The starting design is a 73-residue minibinder directed at a bacterial YbjN domain-containing protein, and it rests on the target mainly through its first two helices.

Target sequence: MKTILSVLEDFFQNDDWNYVRLEDTTILNTAFQGQNGRYECFAQAREQQHQCVFYSVSPLKVPPEKRHVVMEFITRANYGMVVGNFELDLSDGEVRYKTSLDVEDVDFTPTMVRNLVYPNLLIMDRYFPGVMRVVYGGLTAEEAIQEIER

Starting binder sequence: MKRKNKSDEDLKSLITLIYWMYQEGFGDNLDEIIDDLFEQYPDLFESKEELKEFFKYVVEKAKTYEEKLKLLE

Predicted complex (target, then binder):
């Protein structure tokens, strides 16, 4: 059975992504240019656990005084999401979107990687403007969600 | 990831962010935004003043590009 890392590399190479493998890891690092921002991305092969994880990272870290309103924003955004979720690291303000898959006893394919990657990026790009609105734009979390989800 | 490649990617992310802020009209918070971005991108600029000048440069280029597009219409 192919390694999770090899399937990840097959996807990124065939889909013409510029990526690097982080030294001494099974993590691939790349970036995606969305409509509303450019997102650093990480694809992680957890070989022993049989898990594939993809992260897109917001280009804005949330300043301490705004972390609680962004907490509410991502809580509202997350409710009802089928594939993945937003996470906020309260220690440094990093916002990321996580998609993941348990592939134990699965014939893991590049198509499955695509389905972890592109929905992740589309959701991050759709909601990132809301993070900016609540941090710098004076909107409440509810107002920002309403603008995105109209 | 090589430091040179990391700095290039951070710069692309920052340029995209500045351009988005320009398009959406985020101008009243400039000093606050500069403070936050300087902390977030500690390896790109030697000072907040350098970052502020870069920010203004990106905005100026965005304005020029939009004016050139209007001339083509």
């Amino acid at each position: 059975m192919k390694t999770i890392l090899s399937v990840l590399e097959d996807f990124f190479q065939n889909d013409d992504w510029n990526y690097v493998r982080l030294e001494d890891t099974t993590i691939l690092n790349t970036a995606f240019q969305g409509q509303n921002g450019r997102y650093e991305c990480f694809a992680q092969a957890r070989e022993q656990q049989h898990q594939c994880v993809f992260y897109s990272v917001s280009p804005l870290k949330v300043p301490p005084e705004k972390r609680h309103v962004v907490m509410e924003f991502i809580t509202r955004a997350n409710y009802g999401m089928v594939v993945g979720n937003f996470e906020l690291d309260l220690s440094d303000g990093e916002v990321r979107y996580k998609t993941s898959l348990d592939v134990e006893d699965v014939d893991f394919t590049p198509t499955m990687v695509r389905n972890l990657v592109y929905p992740n990026l589309l959701i991050m790009d759709r909601y990132f403007p809301g993070v900016m609105r609540v941090v710098y734009g004076g909107l409440t979390a509810e107002e920002a969600i309403q603008e995105i989800e109209r | 990831m090589k430091r040179k490649n990391k700095s290039d990617e951070d710069l692309k992310s920052l340029i995209t962010l500045i351009y988005w802020m320009y398009q959406e009209g985020f101008g009243d918070n400039l000093d606050e935004i500069i403070d936050d971005l300087f902390e977030q991108y500690p390896d790109l600029f030697e000072s907040k003043e350098e970052l502020k000048e870069f920010f203004k440069y990106v905005v100026e280029k965005a304005k020029t590009y939009e004016e050139k597009l209007k001339l083509l219409e």

On binder helix 1, K6, E9 and E24 form salt bridges with target E40, R38 and R133, respectively. Between them, binder T16 hydrogen bonds to target Q33, and binder L17, W20 and M21 cover a nonpolar patch formed by target F128, P129 and M132. Binder F26, in the following loop, and E32, I33 and D36, on helix 2, surround target Y136. Binder Q40 and Y41 hydrogen bond to the backbone of the target loop spanning P59 to K61.

All structures and effects described here are computed predictions of the interface, not measurements. Each step introduces mutations into the working design, the best binder up to that point, and is compared with it.

M1W+Q40F+Y41L sharply weakens predicted binding. No reliable pose emerges, so the new contacts are unknown. Beforehand, binder M1 touches target V20, Q40 hydrogen bonds to the backbone of target P59 and K61, and Y41 to that of P59. Phenylalanine and leucine side chains cannot make such bonds, which may explain the result, although W1 could also contribute. The starting design is retained.

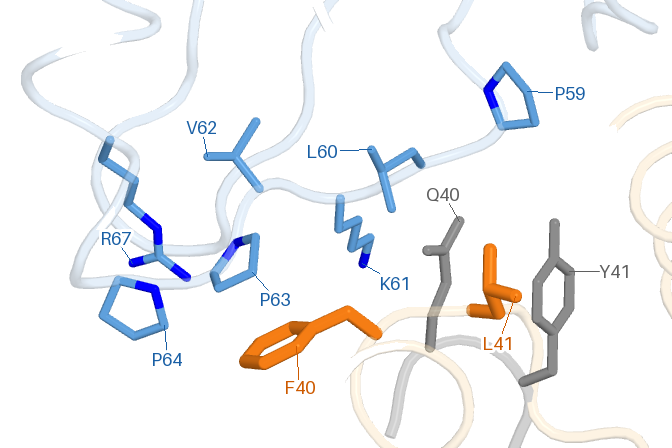
Q40F+Y41L beside the target loop from P59 to P64, with old side chains in gray, new ones in orange and target residues in blue. Dashes in these pictures mark polar contacts in a single prediction; a bond that most other predictions lack is treated as absent in the text.

Predicted binding with M1N+W20L+E24L improves. On helix 1, L20 keeps the tryptophan's contacts with target N36 and M132 and meets F128 in place of P129. L24 lies against target R133, replacing the salt bridge, while N1 has no consistent partner. Leucines plausibly suit this patch and the aliphatic part of the arginine, though their individual effects are unresolved. All three mutations enter the working design.

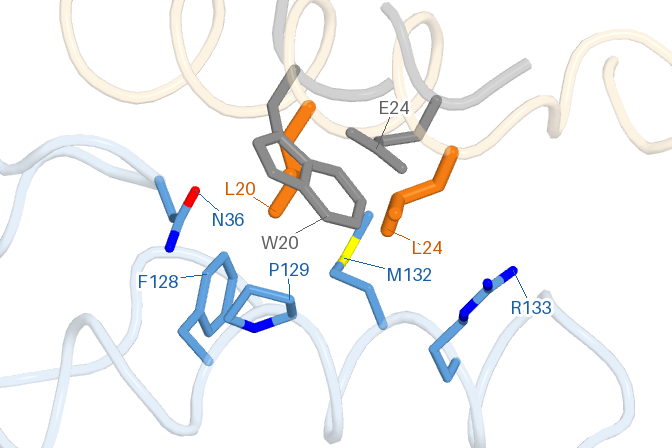
W20L+E24L with target N36, F128, P129, M132 and R133.

Evaluated next, S13E+F26L is predicted to bind more strongly than the working design. Binder S13 only grazes target R38 and P59, whereas the longer E13 packs against P59. In the binder loop, F26 spans target M132, R133, Y136 and G137, but L26 keeps only Y136. The salt bridge from binder K6 to target E40 also disappears. These contacts do not readily explain the gain. Both mutations are carried forward.

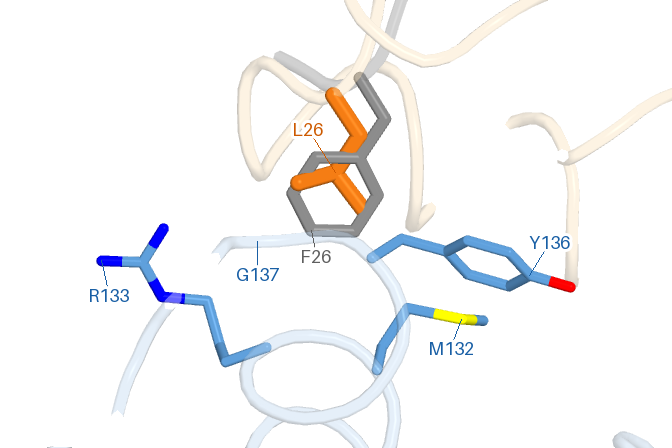
F26L with target M132, R133, Y136 and G137.

The L24E+Q40F variant is expected to bind far more weakly than the working design. Binder E24 regains the salt bridge to target R133 but gives up the leucine's packing on P129 and M132. F40 rests against target K61 and P63 without the glutamine's backbone hydrogen bonds. The restored charge pair apparently cannot offset the lost packing, the lost bonds or both. The variant is discarded.

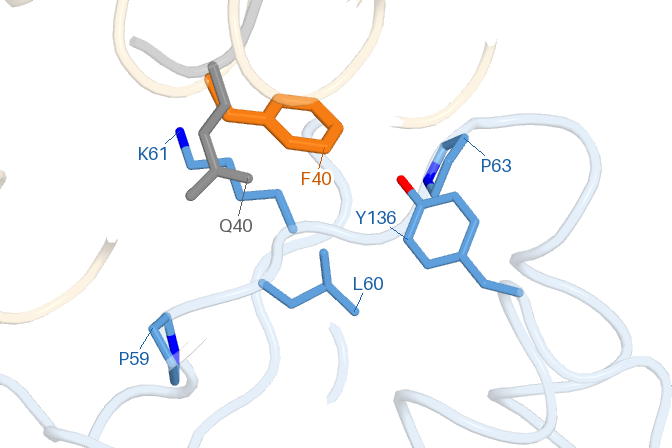
Q40F with target P59, L60, K61, P63 and Y136.

E9K+E32D+Y41S greatly weakens modelled binding. Binder K9 puts a positive charge where glutamate paired with target R38, and it hardly reaches that residue. The shorter D32 withdraws from target Y136, and S41 loses the tyrosine's bond to the target P59 backbone. Packing by binder L17, L20 and Q40 also thins. With all three sites losing contacts, no single cause stands out, and none of the mutations is kept.

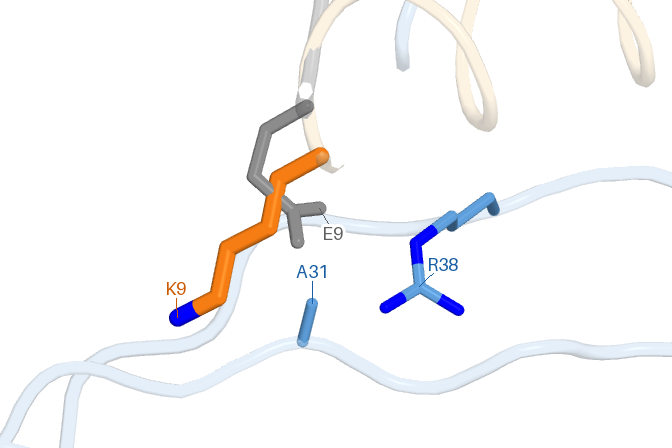
E9K with target A31 and R38.

Predicted binding with M21A+E32K+K68L improves greatly. On helix 2, E32 sits near the like-charged target E65, while K32 forms a salt bridge with it and still packs on target Y136. Binder A21 gives up most of the methionine's contact with target M132 and Y136. On helix 4, L68 brushes target Q33, and binder Y65 now packs on target G34 and Q35 and hydrogen bonds to the G34 backbone. The charge reversal and the engagement of helix 4 are both plausible contributors. This variant becomes the working design.

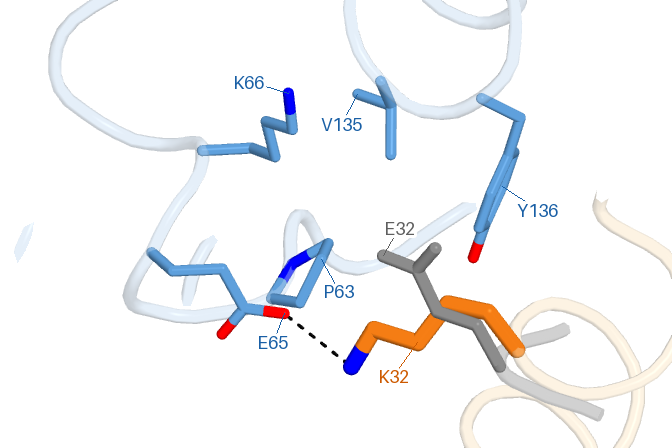
E32K with target P63, E65, V135 and Y136.

With T16V+Y19D+L26F, the binder is predicted to bind more weakly than the working design. Binder V16 packs on target G37 and R38 but lacks the hydroxyl that bonded to Q33, and D19 loses a marginal contact with target Q35. F26 adds target R133 and G137 to the leucine's partners, while binder L17, L20 and Y65 each lose some packing. Broader coverage at position 26 again accompanies the weaker design, though the missing hydrogen bond may matter too. The working design stands.

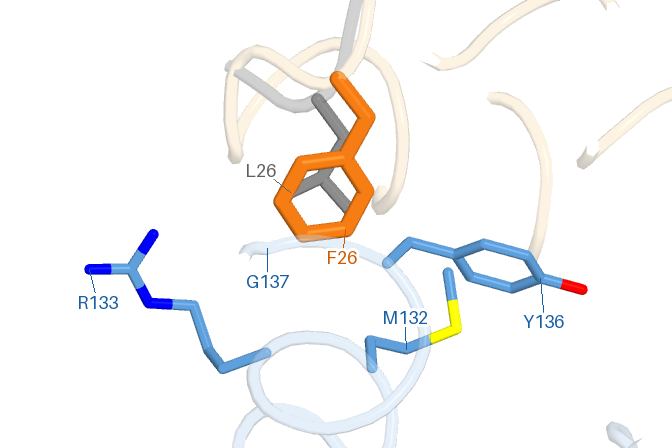
L26F with target M132, R133, Y136 and G137.

The E9M+E13K variant is expected to bind on par with the working design. Binder M9 gives up the salt bridge to target R38 and packs on target E40. K13 turns a like-charge approach to that same glutamate into a salt bridge and keeps contact with target P59. One charge pair may simply substitute for the other. The mutations are not adopted.

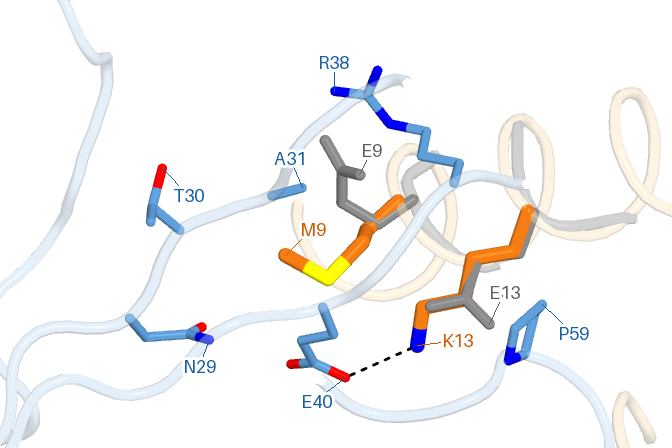
E9M+E13K with target R38, E40 and P59.

E13F+Y65S markedly weakens predicted binding. Binder F13 packs on target R38 and P59, as the glutamate did. S65 loses the tyrosine's contacts with target G34 and Q35, and binder L72 leaves target Q33. Binder Q40 also loses its bond to the target P59 backbone. A loosened helix 4 is a reasonable explanation, but the bulky F13 may also shift the fit. Both mutations are dropped.

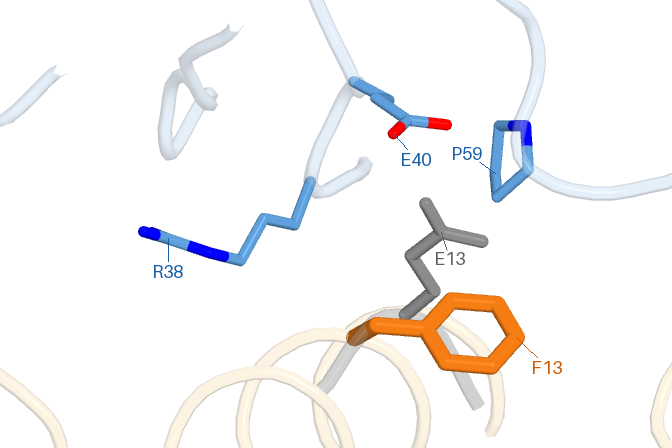
E13F with target R38, E40 and P59.

Modelled binding with Y19H+D36M+L69F worsens. On helix 2, M36 packs on target L60 and Y136 but cannot keep the aspartate's hydrogen bond to Y136. Binder H19 and F69 lose faint contacts with target Q35 and Q33. The salt bridge from binder K32 to target E65 disappears, while binder R3 gains one with target E40. The polar links around target Y136 may be worth more than the new contacts. The working design is unchanged.

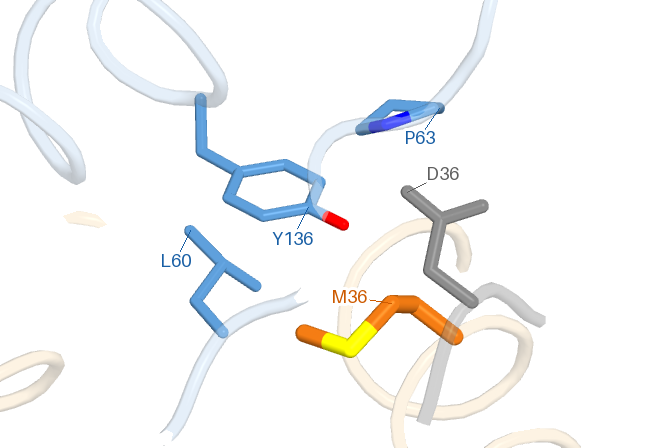
D36M with target L60, P63 and Y136.

On evaluation, E9P+Y41E+L72A is predicted to bind more weakly than the working design. Binder P9 removes the salt bridge to target R38 and may also disturb helix 1. E41 loses the bond to the target P59 backbone, and A72 scarcely reaches target Q33, which binder L69 now contacts. That replacement seems too little to cover the losses, and the variant is set aside.

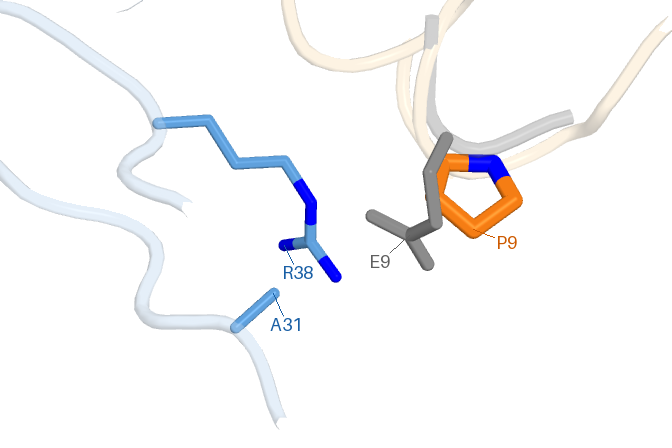
E9P with target A31 and R38.

The E13Q+Y65M variant is expected to match the working design in binding. Binder Q13 keeps contact with target P59, leaves R38 and removes the like charge near target E40. M65 still packs on target Q35, without the hydrogen bond to G34. Set against the serine variant, this suggests that side-chain bulk at binder position 65 matters more than that bond, although the accompanying mutations differ. Neither mutation is retained.

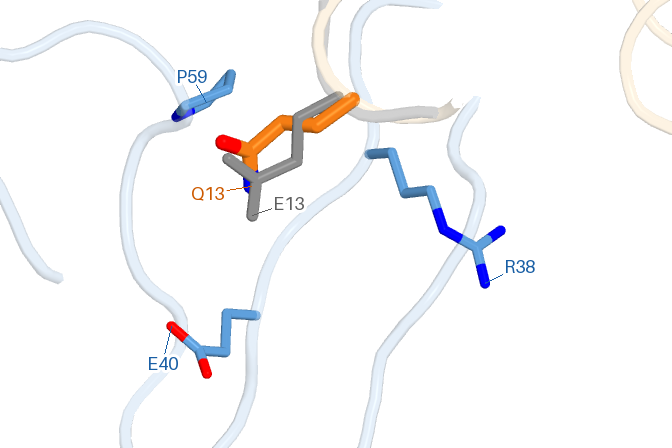
E13Q with target R38, E40 and P59.

K12T+L24P+K32L severely weakens predicted binding. The model finds no trustworthy pose, leaving only the old contacts as a guide. Binder K12 lay against target R38, L24 against P129 and R133, and K32 paired with target E65. Proline could distort the end of helix 1, and leucine cannot form the salt bridge, but the cause remains uncertain. The variant is rejected.

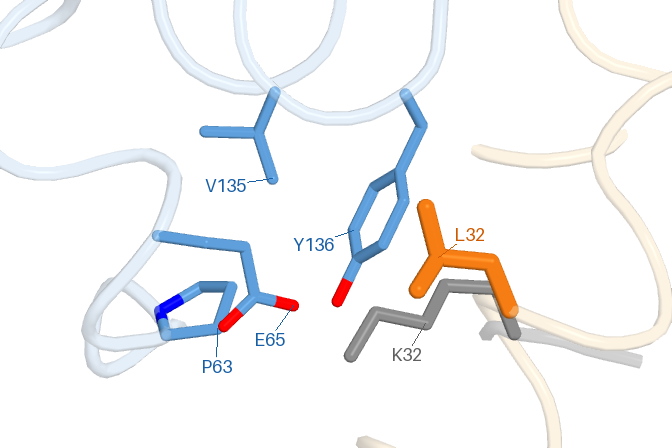
K32L with target P63, E65, V135 and Y136.

Predicted binding with L24E+L26P worsens greatly. Binder E24 again pairs with target R133 and loses P129, from which binder L20 also separates. P26 makes none of the leucine's contacts with target M132 and Y136, and may constrain the binder loop. As before, the salt bridge does not appear to compensate for the accompanying losses. Both leucines stay.

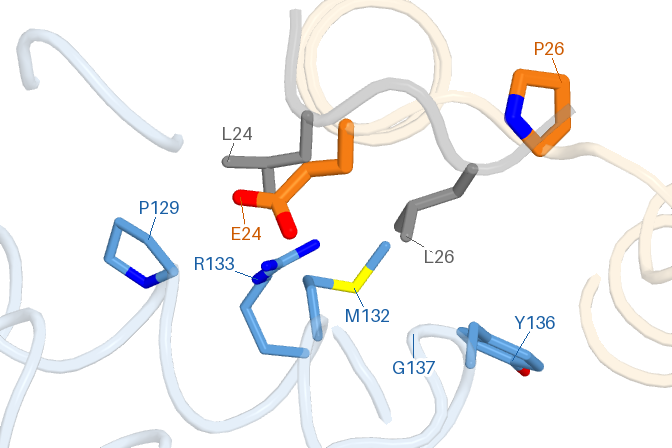
L24E+L26P with target P129, M132, R133, Y136 and G137.

With E13V+L20V, the binder is predicted to bind about as strongly as the working design. Binder V13 preserves packing on target R38 and P59. The smaller V20 keeps target N36 but no longer reaches F128, P129 or M132. Binder L24 gains contact with M132 and T16 with R38, so neighboring residues may make up the difference. The working design remains in place.

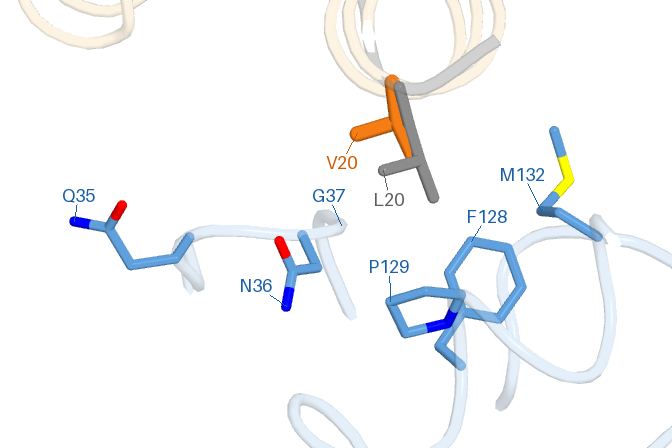
L20V with target N36, F128, P129 and M132.

The L20K+L26V+D36E variant is expected to bind far more weakly than the working design. Binder K20 hydrogen bonds to target N36 but loses F128 and places a charge against P129 and M132. V26 loses target M132. E36 keeps the hydrogen bond to target Y136, but both it and binder K32 stop packing on that ring. A charge on the nonpolar patch and thinner packing around Y136 could each be costly. These mutations are not kept.

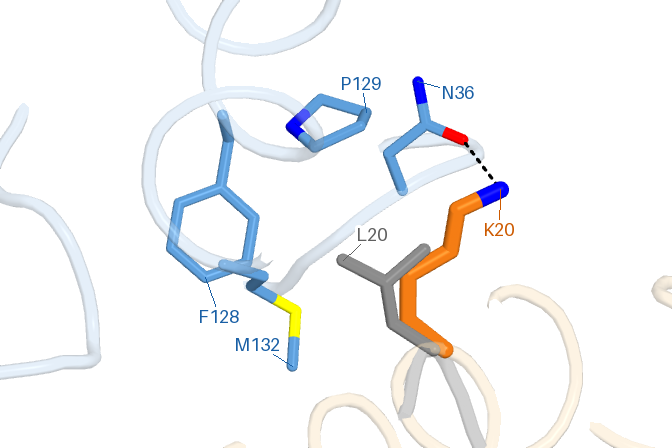
L20K with target N36, F128, P129 and M132.

The best design overall carries M1N+S13E+W20L+M21A+E24L+F26L+E32K+K68L. It is predicted to bind far more strongly than the starting design, and its interface is modelled with confidence.

Final binder sequence: NKRKNKSDEDLKELITLIYLAYQLGLGDNLDKIIDDLFEQYPDLFESKEELKEFFKYVVEKAKTYEELLKLLE

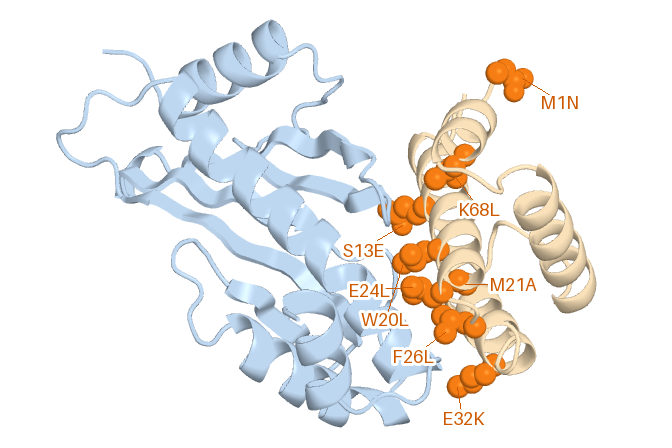
The whole final complex, with the target in pale blue, the binder in pale orange and side chains that differ from the start as orange spheres.

Because every step combines mutations, the preferences at single positions are inferences. The predictions favor a nonpolar core, with leucines at binder positions 17, 20, 24 and 26 covering target F128, P129, M132, R133 and Y136. Valine appears tolerable at position 20. Around this core they favor matched polar groups: binder K32 opposite target E65, D36 bonded to target Y136, T16 to target Q33, and Q40 and Y41 to the backbone of the target P59 loop. Binder E9 suits target R38, though methionine there with lysine at 13 performs comparably. Position 13 also appears to accept glutamate, glutamine or valine against target P59. On helix 4, a large side chain such as tyrosine or methionine is favored at position 65, against target Q35.

The predictions disfavor variants with a charge at binder position 20 or 24, proline at 9, 24 or 26, or serine at 65. They also disfavor those that remove the hydrogen-bonding groups at binder positions 16, 36, 40 and 41, even where new packing takes their place.